The target is an exonuclease domain-containing protein from Rhodobacterales. The site of interest spans helices and neighbouring loops, where aromatic and aliphatic side chains lie among charged ones.

Target sequence: MIQPVFIDFEASSLSPVSWPIEAGLAWLDERKVVVESRLIRPRPEWPEDDWNPASEEVHGISRSDLDDAATADDVASWLWETVAGRQLVSDAPEFDQRWLDRLLDRSGPQIDDFDRVVWQAFSDCGEVKAGRLHRVYEKRMNRPIRHRAGDDAACLCHAWLAGVGK

Starting design, an 84-residue helical minibinder: SRRRAKIMIILIFFEVLSELTENLPEKTKKKVVPDGGEVQMDVVETALKVAQTEEEVRKIEEELKKFIREKINKLIEEVKEELQ

Computed backbone of the complex, before any changes:
Amino acid sequence: MIQPVFIDFEASSLSPVSWPIEAGLAWLDERKVVVESRLIRPRPEWPEDDWNPASEEVHGISRSDLDDAATADDVASWLWETVAGRQLVSDAPEFDQRWLDRLLDRSGPQIDDFDRVVWQAFSDCGEVKAGRLHRVYEKRMNRPIRHRAGDDAACLCHAWLAGVGK
Amino acid sequence: SRRRAKIMIILIFFEVLSELTENLPEKTKKKVVPDGGEVQMDVVETALKVAQTEEEVRKIEEELKKFIREKINKLIEEVKEELQ
Repeated sequence: MIQPVFIDFEASSLSPVSWPIEAGLAWLDERKVVVESRLIRPRPEWPEDDWNPASEEVHGISRSDLDDAATADDVASWLWETVAGRQLVSDAPEFDQRWLDRLLDRSGPQIDDFDRVVWQAFSDCGEVKAGRLHRVYEKRMNRPIRHRAGDDAACLCHAWLAGVGK
Repeated sequence: SRRRAKIMIILIFFEVLSELTENLPEKTKKKVVPDGGEVQMDVVETALKVAQTEEEVRKIEEELKKFIREKINKLIEEVKEELQ
């Protein structure tokens, strides 16, 4: 597995019953970071009262922004086709897995932990200081967090590219 | 934010890992550094229980470095025993 797809979600809240409101995917096409994202019209059975204003203050997506978004089924189809069987990677897989499964309305493919994936990919030469791992985390620290799923997935992909190098 | 605190903890981990591994024999270093990934994840999980912002991480930085040194030194000793 050599081409990960980085995934991030925004959600109604951080509660156990939270549901996804935005999905973001990022990956490398050769050396270019490609980003795609979709707002998600909630499924009717998702609890409306889980909409948390504190989460809204973070991501800036209003509840009404979702009324004209693509249906959850259309977003699930887009995600499935775009990922195309590649490895999914996130920096918070325990949360993103829950939201992925709710979007797909079934158990989705396993989302692997970003830190584990980069250590496995970039630690084999034993270098620390001027090494690939250090470049990954320097890049993450230097990029602003935008709290939108596409931009945050893109941050992970840019960090991955820094680890890959020239 | 909690993401930035996590990244700051990881960068501190790399600083200590570099200090403790730079003078190890190459064979030992090539075993220790990859195995450090699980140690790093344990350190991050533990540290985030008590520091969830960059400011909070800065306040505990010296205590955090001491904790990291203990974990990495334990890993180094385990690797040396495996290579005997």

The target's helices present D115, R116, W119, L133, H134, Y137, R140 and M141, while its loops supply D91, I145 and the stretch from S123 to K129. Binder helix 1 runs from I145 past Y137 to V128, and helix 2 lies against W119 and the loop that follows it. All structures and outcomes here are computed predictions of the interface, and none has been tested by experiment. Swaps are always in the binder, and residues numbered above 84 belong to the target.

Trial 1 makes the swap K30S in helix 2, and predicted binding is essentially unchanged. The lysine rests against target C125, whereas the shorter serine finds no lasting partner. That loop contact appears dispensable, but removing it brings no benefit, so the starting design stays.

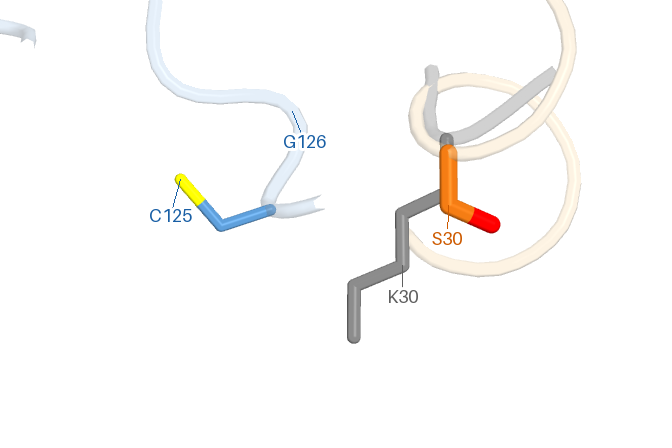
K30S beside target C125 and G126, with the old side chain in gray, the new one in orange and target residues in blue. The close-ups each come from a single predicted structure, whose polar contacts are dashed; the text follows the consensus of the predictions, so the two can differ.

Trial 2 combines K27E, P34Q and T46A, all in helix 2, and ranks about level with the starting design. Positions 27 and 46 make no steady contact before or after, and glutamine at 34 leans on target S123 as proline does. Binder Q40 loses its hydrogen bond to target W119 at no evident cost. The swaps are not kept.

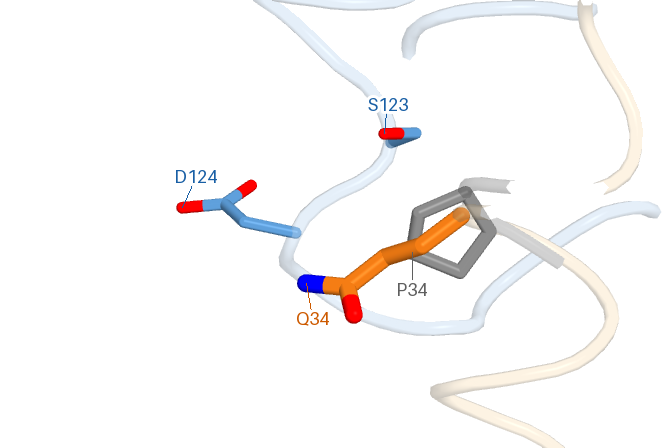
P34Q next to target S123 and D124.

In trial 3, K6R in helix 1 is predicted to be tolerated, without any gain. The lysine forms a salt bridge with target D115 and a hydrogen bond to the backbone of D91. Arginine keeps only the salt bridge, so either positive side chain seems to serve here, and lysine stays.

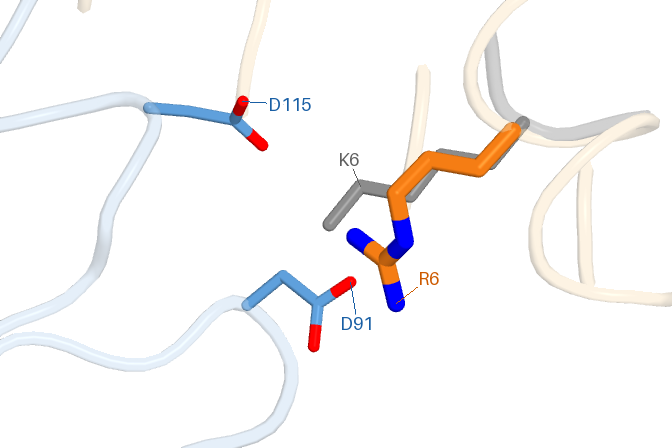
K6R with target D91 and D115.

Trial 4 brings E15D and S18D in helix 1 together with K59E in helix 3, and the design ranks higher. Glutamate at 15 has no steady partner, but the shorter aspartate lies against target K129 and forms a salt bridge with it. Aspartate at 18 keeps the serine's contact with V128 and also reaches K129, while binder F14 gains contact with target H134. Position 59 stays out of the interface. Negative charge near the target lysine is a plausible reason for the gain, though no swap is tested alone. All three are carried forward in the best design so far.

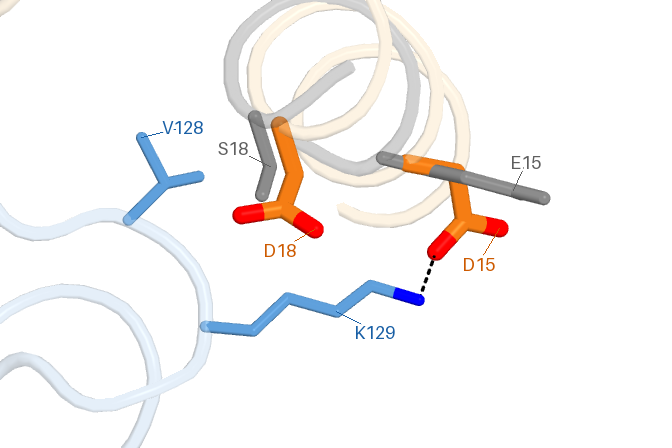
S18D and E15D near target V128 and K129.

Trial 5 tries R4K, D18T and T21S in helix 1, which leave predicted binding about the same. Lysine at 4 reproduces the arginine's hydrogen bond to the backbone of target M141 and its contacts with M141 and I145. Threonine at 18 still meets V128 and K129, and position 21 only grazes V128 either way. This suggests that position 18 does not need a negative charge. None of these swaps is retained.

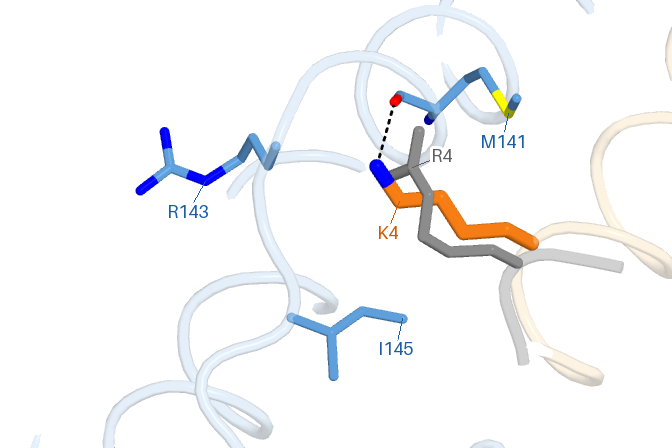
R4K alongside target M141, R143 and I145.

With G37F in helix 2, trial 6 gives a design that is expected to be a stronger binder. Glycine has no side chain and hardly reaches target W119, whereas the phenylalanine ring lies against D115, R116 and W119. Binder I7 also gains contact with target Y137, although binder M41 loses D115 and R116, and binder R3 loses a salt bridge to target D152. Because the swap comes alone, the credit is its own. The ring probably fills open space, covering the tryptophan and the nonpolar parts of its charged neighbours. F37 joins the best design so far.

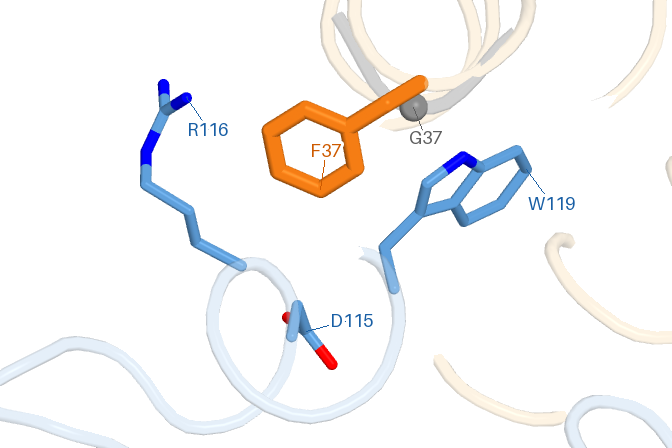
G37F with target D115, R116 and W119.

Trial 7 introduces K6E and I7V in helix 1 and E38Q in helix 2, and predicted binding is reduced. At position 6, the salt bridge with target D115 gives way to two negative charges close together. Valine at 7 still touches R140 and M141 but no longer Y137, and glutamine at 38 gives up the salt bridge with R116. Charge repulsion is a likely contributor, but the three effects cannot be separated. The swaps are dropped.

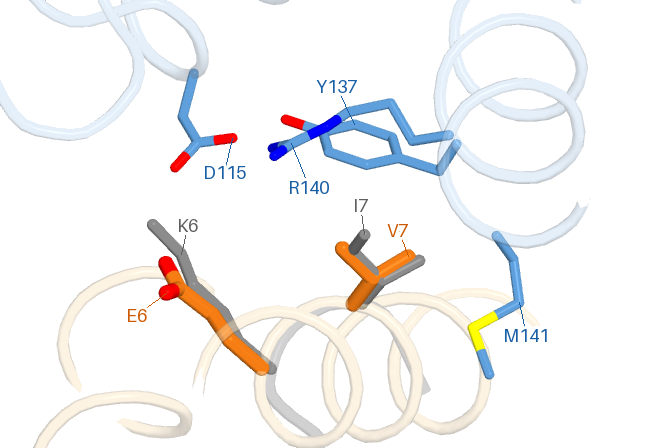
I7V and K6E among target D115, Y137, R140 and M141.

Trial 8 pairs F14L with D18A in helix 1, and predicted binding is improved. Leucine keeps the phenylalanine's contacts with target W119, L133, H134 and Y137, losing only V128. Alanine sits against V128 and K129 just as aspartate does, and binder D15 gains a hydrogen bond to target H134. The smaller side chains may let the helix settle more comfortably, though neither swap can be credited alone. Both become part of the best design so far.

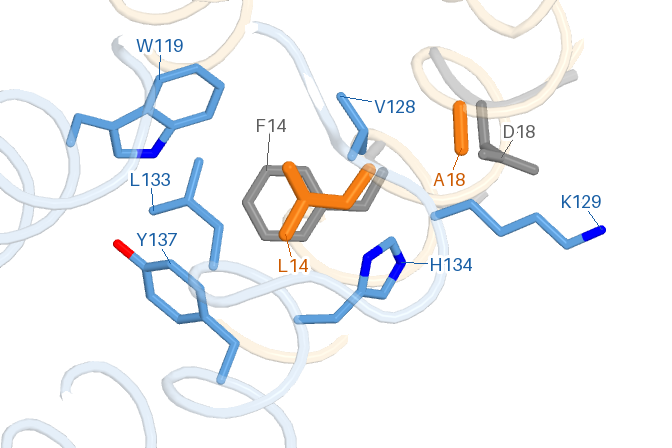
F14L and D18A with target W119, V128, K129, L133, H134 and Y137.

Trial 9 restores the original glutamate with D15E, and the ranking hardly moves. The hydrogen bond to target H134 disappears, as does the contact between binder L14 and that histidine. Since the bond can go at so little cost, it is unlikely to explain the previous gain by itself. Aspartate stays.

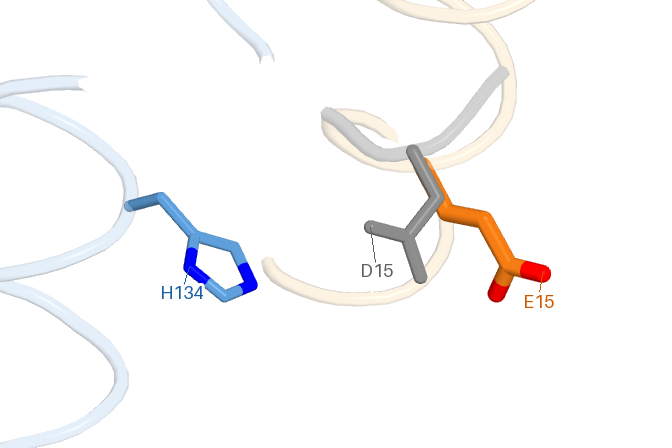
D15E beside target H134.

In trial 10, L14H in helix 1 and V33I in helix 2 are predicted to be severely damaging. The variant cannot be placed reliably on the target, so its contacts are unknown. Before the swaps, L14 sits among target W119, L133, H134 and Y137, and V33 fits against S123, G126 and V128. A polar histidine may suit that largely hydrophobic patch poorly, or isoleucine may crowd the loop. Neither is kept.

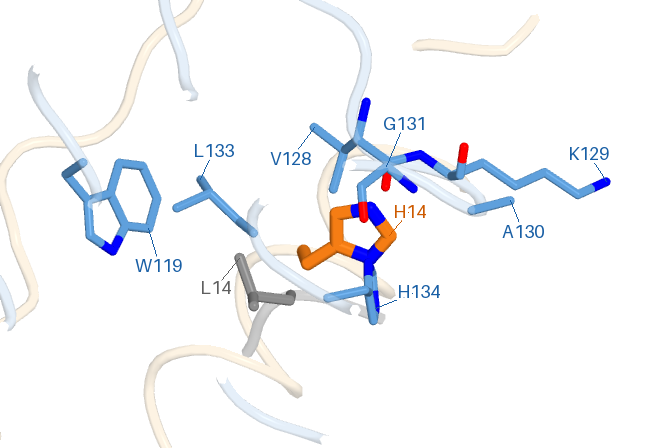
L14H, with the variant laid onto the earlier design's pose, near target W119, V128, K129, L133 and H134.

Trial 11 makes the single swap R3M near the start of helix 1, and the design ranks far lower. Arginine forms a salt bridge with target D91 and rests on I145, despite lying near the positive R140. With methionine, no dependable binding arrangement emerges. Methionine is long and flexible but uncharged, so the likely lesson is that pairing with D91 helps anchor this end of the helix. R3 stays.

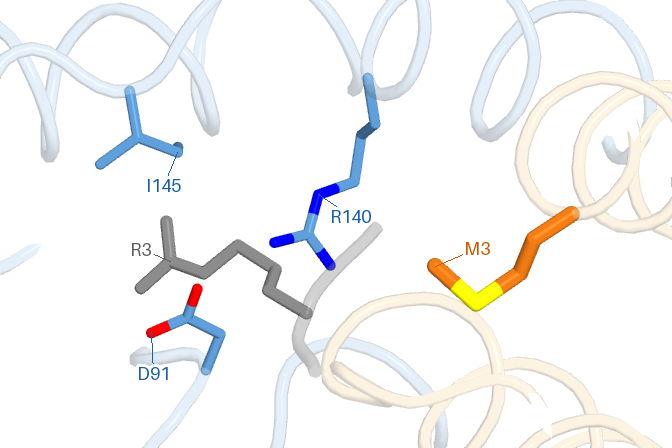
R3M, with the variant laid onto the earlier design's pose, near target D91, R140 and I145.

Trial 12, with I10Y in helix 1 and K29T in helix 2, is expected to yield a weaker binder. Tyrosine keeps the isoleucine's contact with target Y137 and also reaches D115, forming a hydrogen bond to it. Threonine touches G126 as lysine does. The contacts do not explain the decline, a reminder that an added hydrogen bond need not mean a better design. Both swaps are discarded.

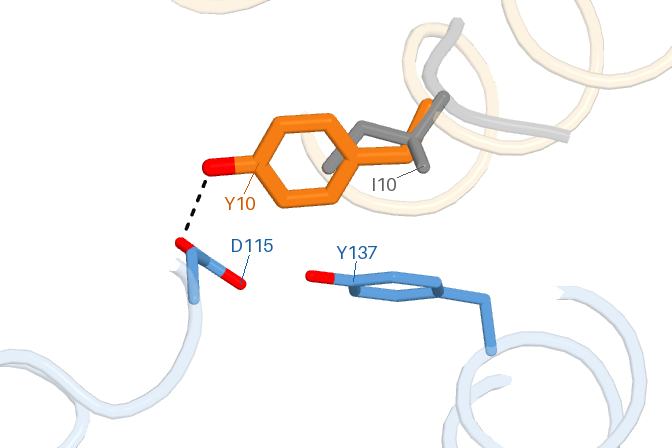
I10Y with target D115 and Y137.

Trial 13 combines L17V in helix 1 with K29Y and V33E in helix 2, and predicted binding is sharply reduced. Valine at 17 loses the leucine's hold on target W119 and V128. Tyrosine at 29 leaves G126 and only brushes E127, while glutamate at 33 keeps none of the valine's loop contacts. Further off, binder R4 loses its hydrogen bond to target M141, L14 parts from Y137 and A18 from V128. Shortening one hydrophobic side chain and charging another probably loosens the cluster around V128, though the blame is not separable. The set is rejected.

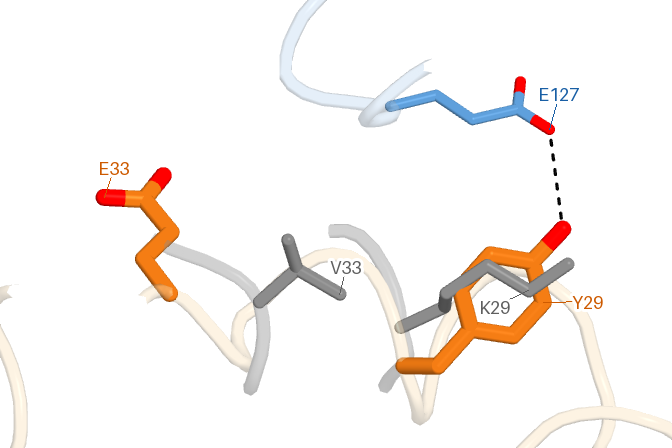
V33E and K29Y near target E127, with the old binder laid onto the new pose.

Trial 14 tests M8L in helix 1 with P34H and E38A in helix 2, and it ranks lower. Leucine at 8 only skims target M141, histidine at 34 trades S123 for a faint touch on W119, and alanine at 38 cannot pair with R116. The backbone of binder V33 gains a hydrogen bond to W119, but binder F13 loses contact with that residue. Several small losses may add up here, and the swaps are left behind.

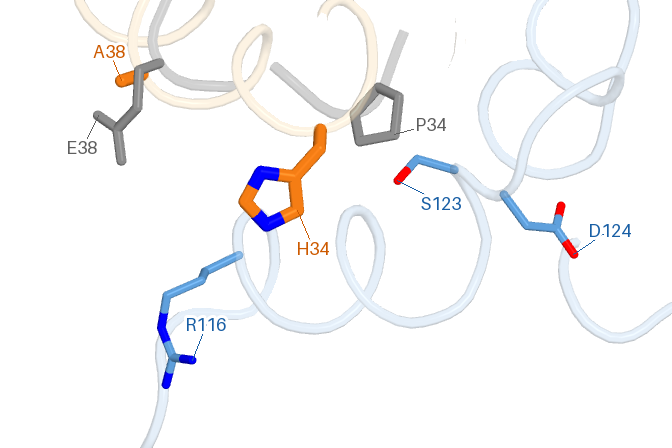
P34H and E38A with target R116, S123 and D124.

In trial 15, I7M and L14G in helix 1, together with P34D in helix 2, are predicted to be damaging. Methionine preserves the contacts of position 7 with target Y137, R140 and M141. Glycine, however, vacates the patch that L14 fills, and aspartate at 34 loses S123. Binder L11, F13 and D15 also lose their respective contacts with M141, W119 and H134. Glycine is a natural suspect, since it removes hydrophobic surface and tends to destabilize helices, but it is not tested alone. Nothing is carried forward.

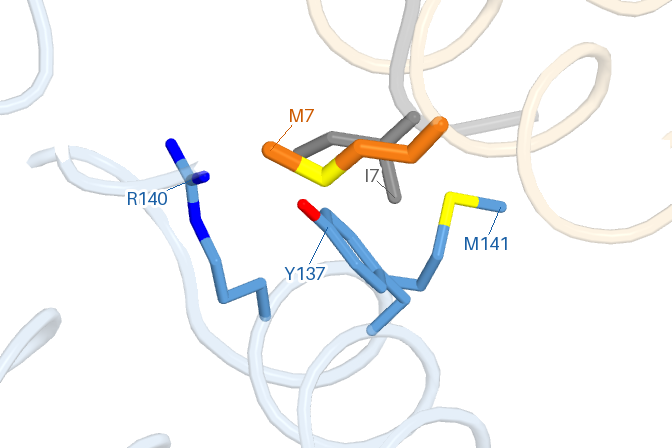
I7M against target Y137, R140 and M141.

Trial 16 makes K29R and E38L in helix 2, a pair predicted to be tolerated. Arginine only grazes target G126 and E127, and leucine abandons the salt bridge with R116. That bridge therefore looks optional, which points toward the companion swaps as the trouble in trials 7 and 14. The best design so far stays as it is.

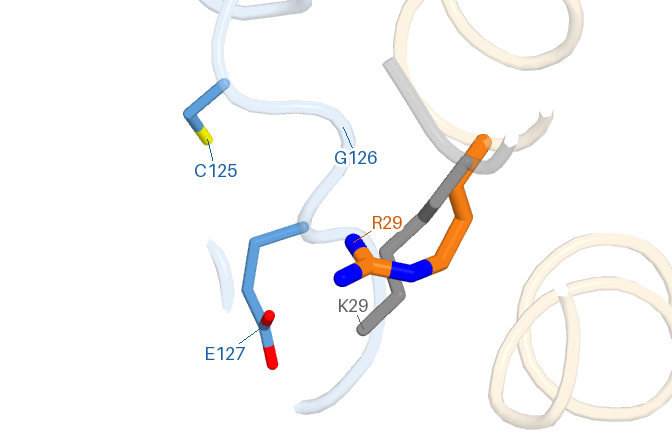
K29R beside target C125, G126 and E127.

Trial 17 joins L11F in helix 1 to V33Q in helix 2, and predicted binding is reduced. Phenylalanine keeps target Y137 but exchanges M141 for H134 and E138. Glutamine stays on S123, hydrogen bonds to the backbone of D124 and C125, and bonds to W119 through its own backbone, yet it loses G126 and V128. Meanwhile binder I7, F13 and L17 lose Y137, W119 and V128, respectively. The new polar bonds apparently fail to repay the lost hydrophobic contact, and the swaps are not adopted.

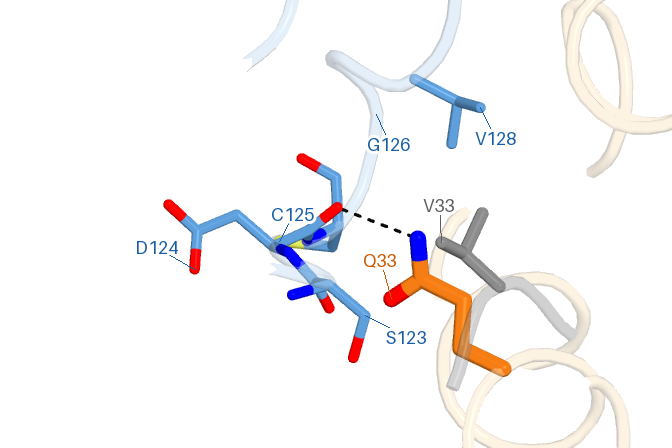
V33Q with target S123, D124, C125, G126 and V128.

The best design overall is the one from trial 8, which ranks far higher than the start and differs from it by F14L, E15D, S18A, G37F and K59E.

Final sequence: SRRRAKIMIILIFLDVLAELTENLPEKTKKKVVPDGFEVQMDVVETALKVAQTEEEVREIEEELKKFIREKINKLIEEVKEELQ

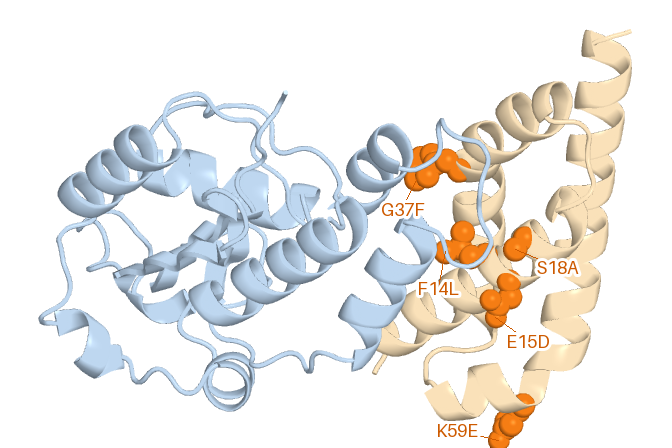
The whole final complex, with the target in pale blue, the binder in pale orange and side chains that differ from the start as orange spheres.

Against this target, the predictions favor a continuous hydrophobic face with positive charge at one end. On binder helix 1, that means arginine at 3 facing target D91, and lysine or arginine at 6 facing D115. Binder I7, I10 and L11 cover the surface around Y137 and M141, while F13, L14 and L17 gather around W119, with leucine at 14 and alanine at 18 favored as a pair. On helix 2, the predictions favor phenylalanine at 37 against D115, R116 and W119, and keeping the compact valine at 33 against the loop, although its replacements are only tried alongside other swaps.

Binder positions 4, 15, 18, 29, 30 and 38 each accept at least one alternative with little predicted change. The predictions argue most directly against removing the charged arginine at 3. From combined swaps, they also argue against an acid at 6, a polar residue or glycine at 14, a shorter side chain at 17, and trading hydrophobic contact around target W119 and V128 for extra hydrogen bonds.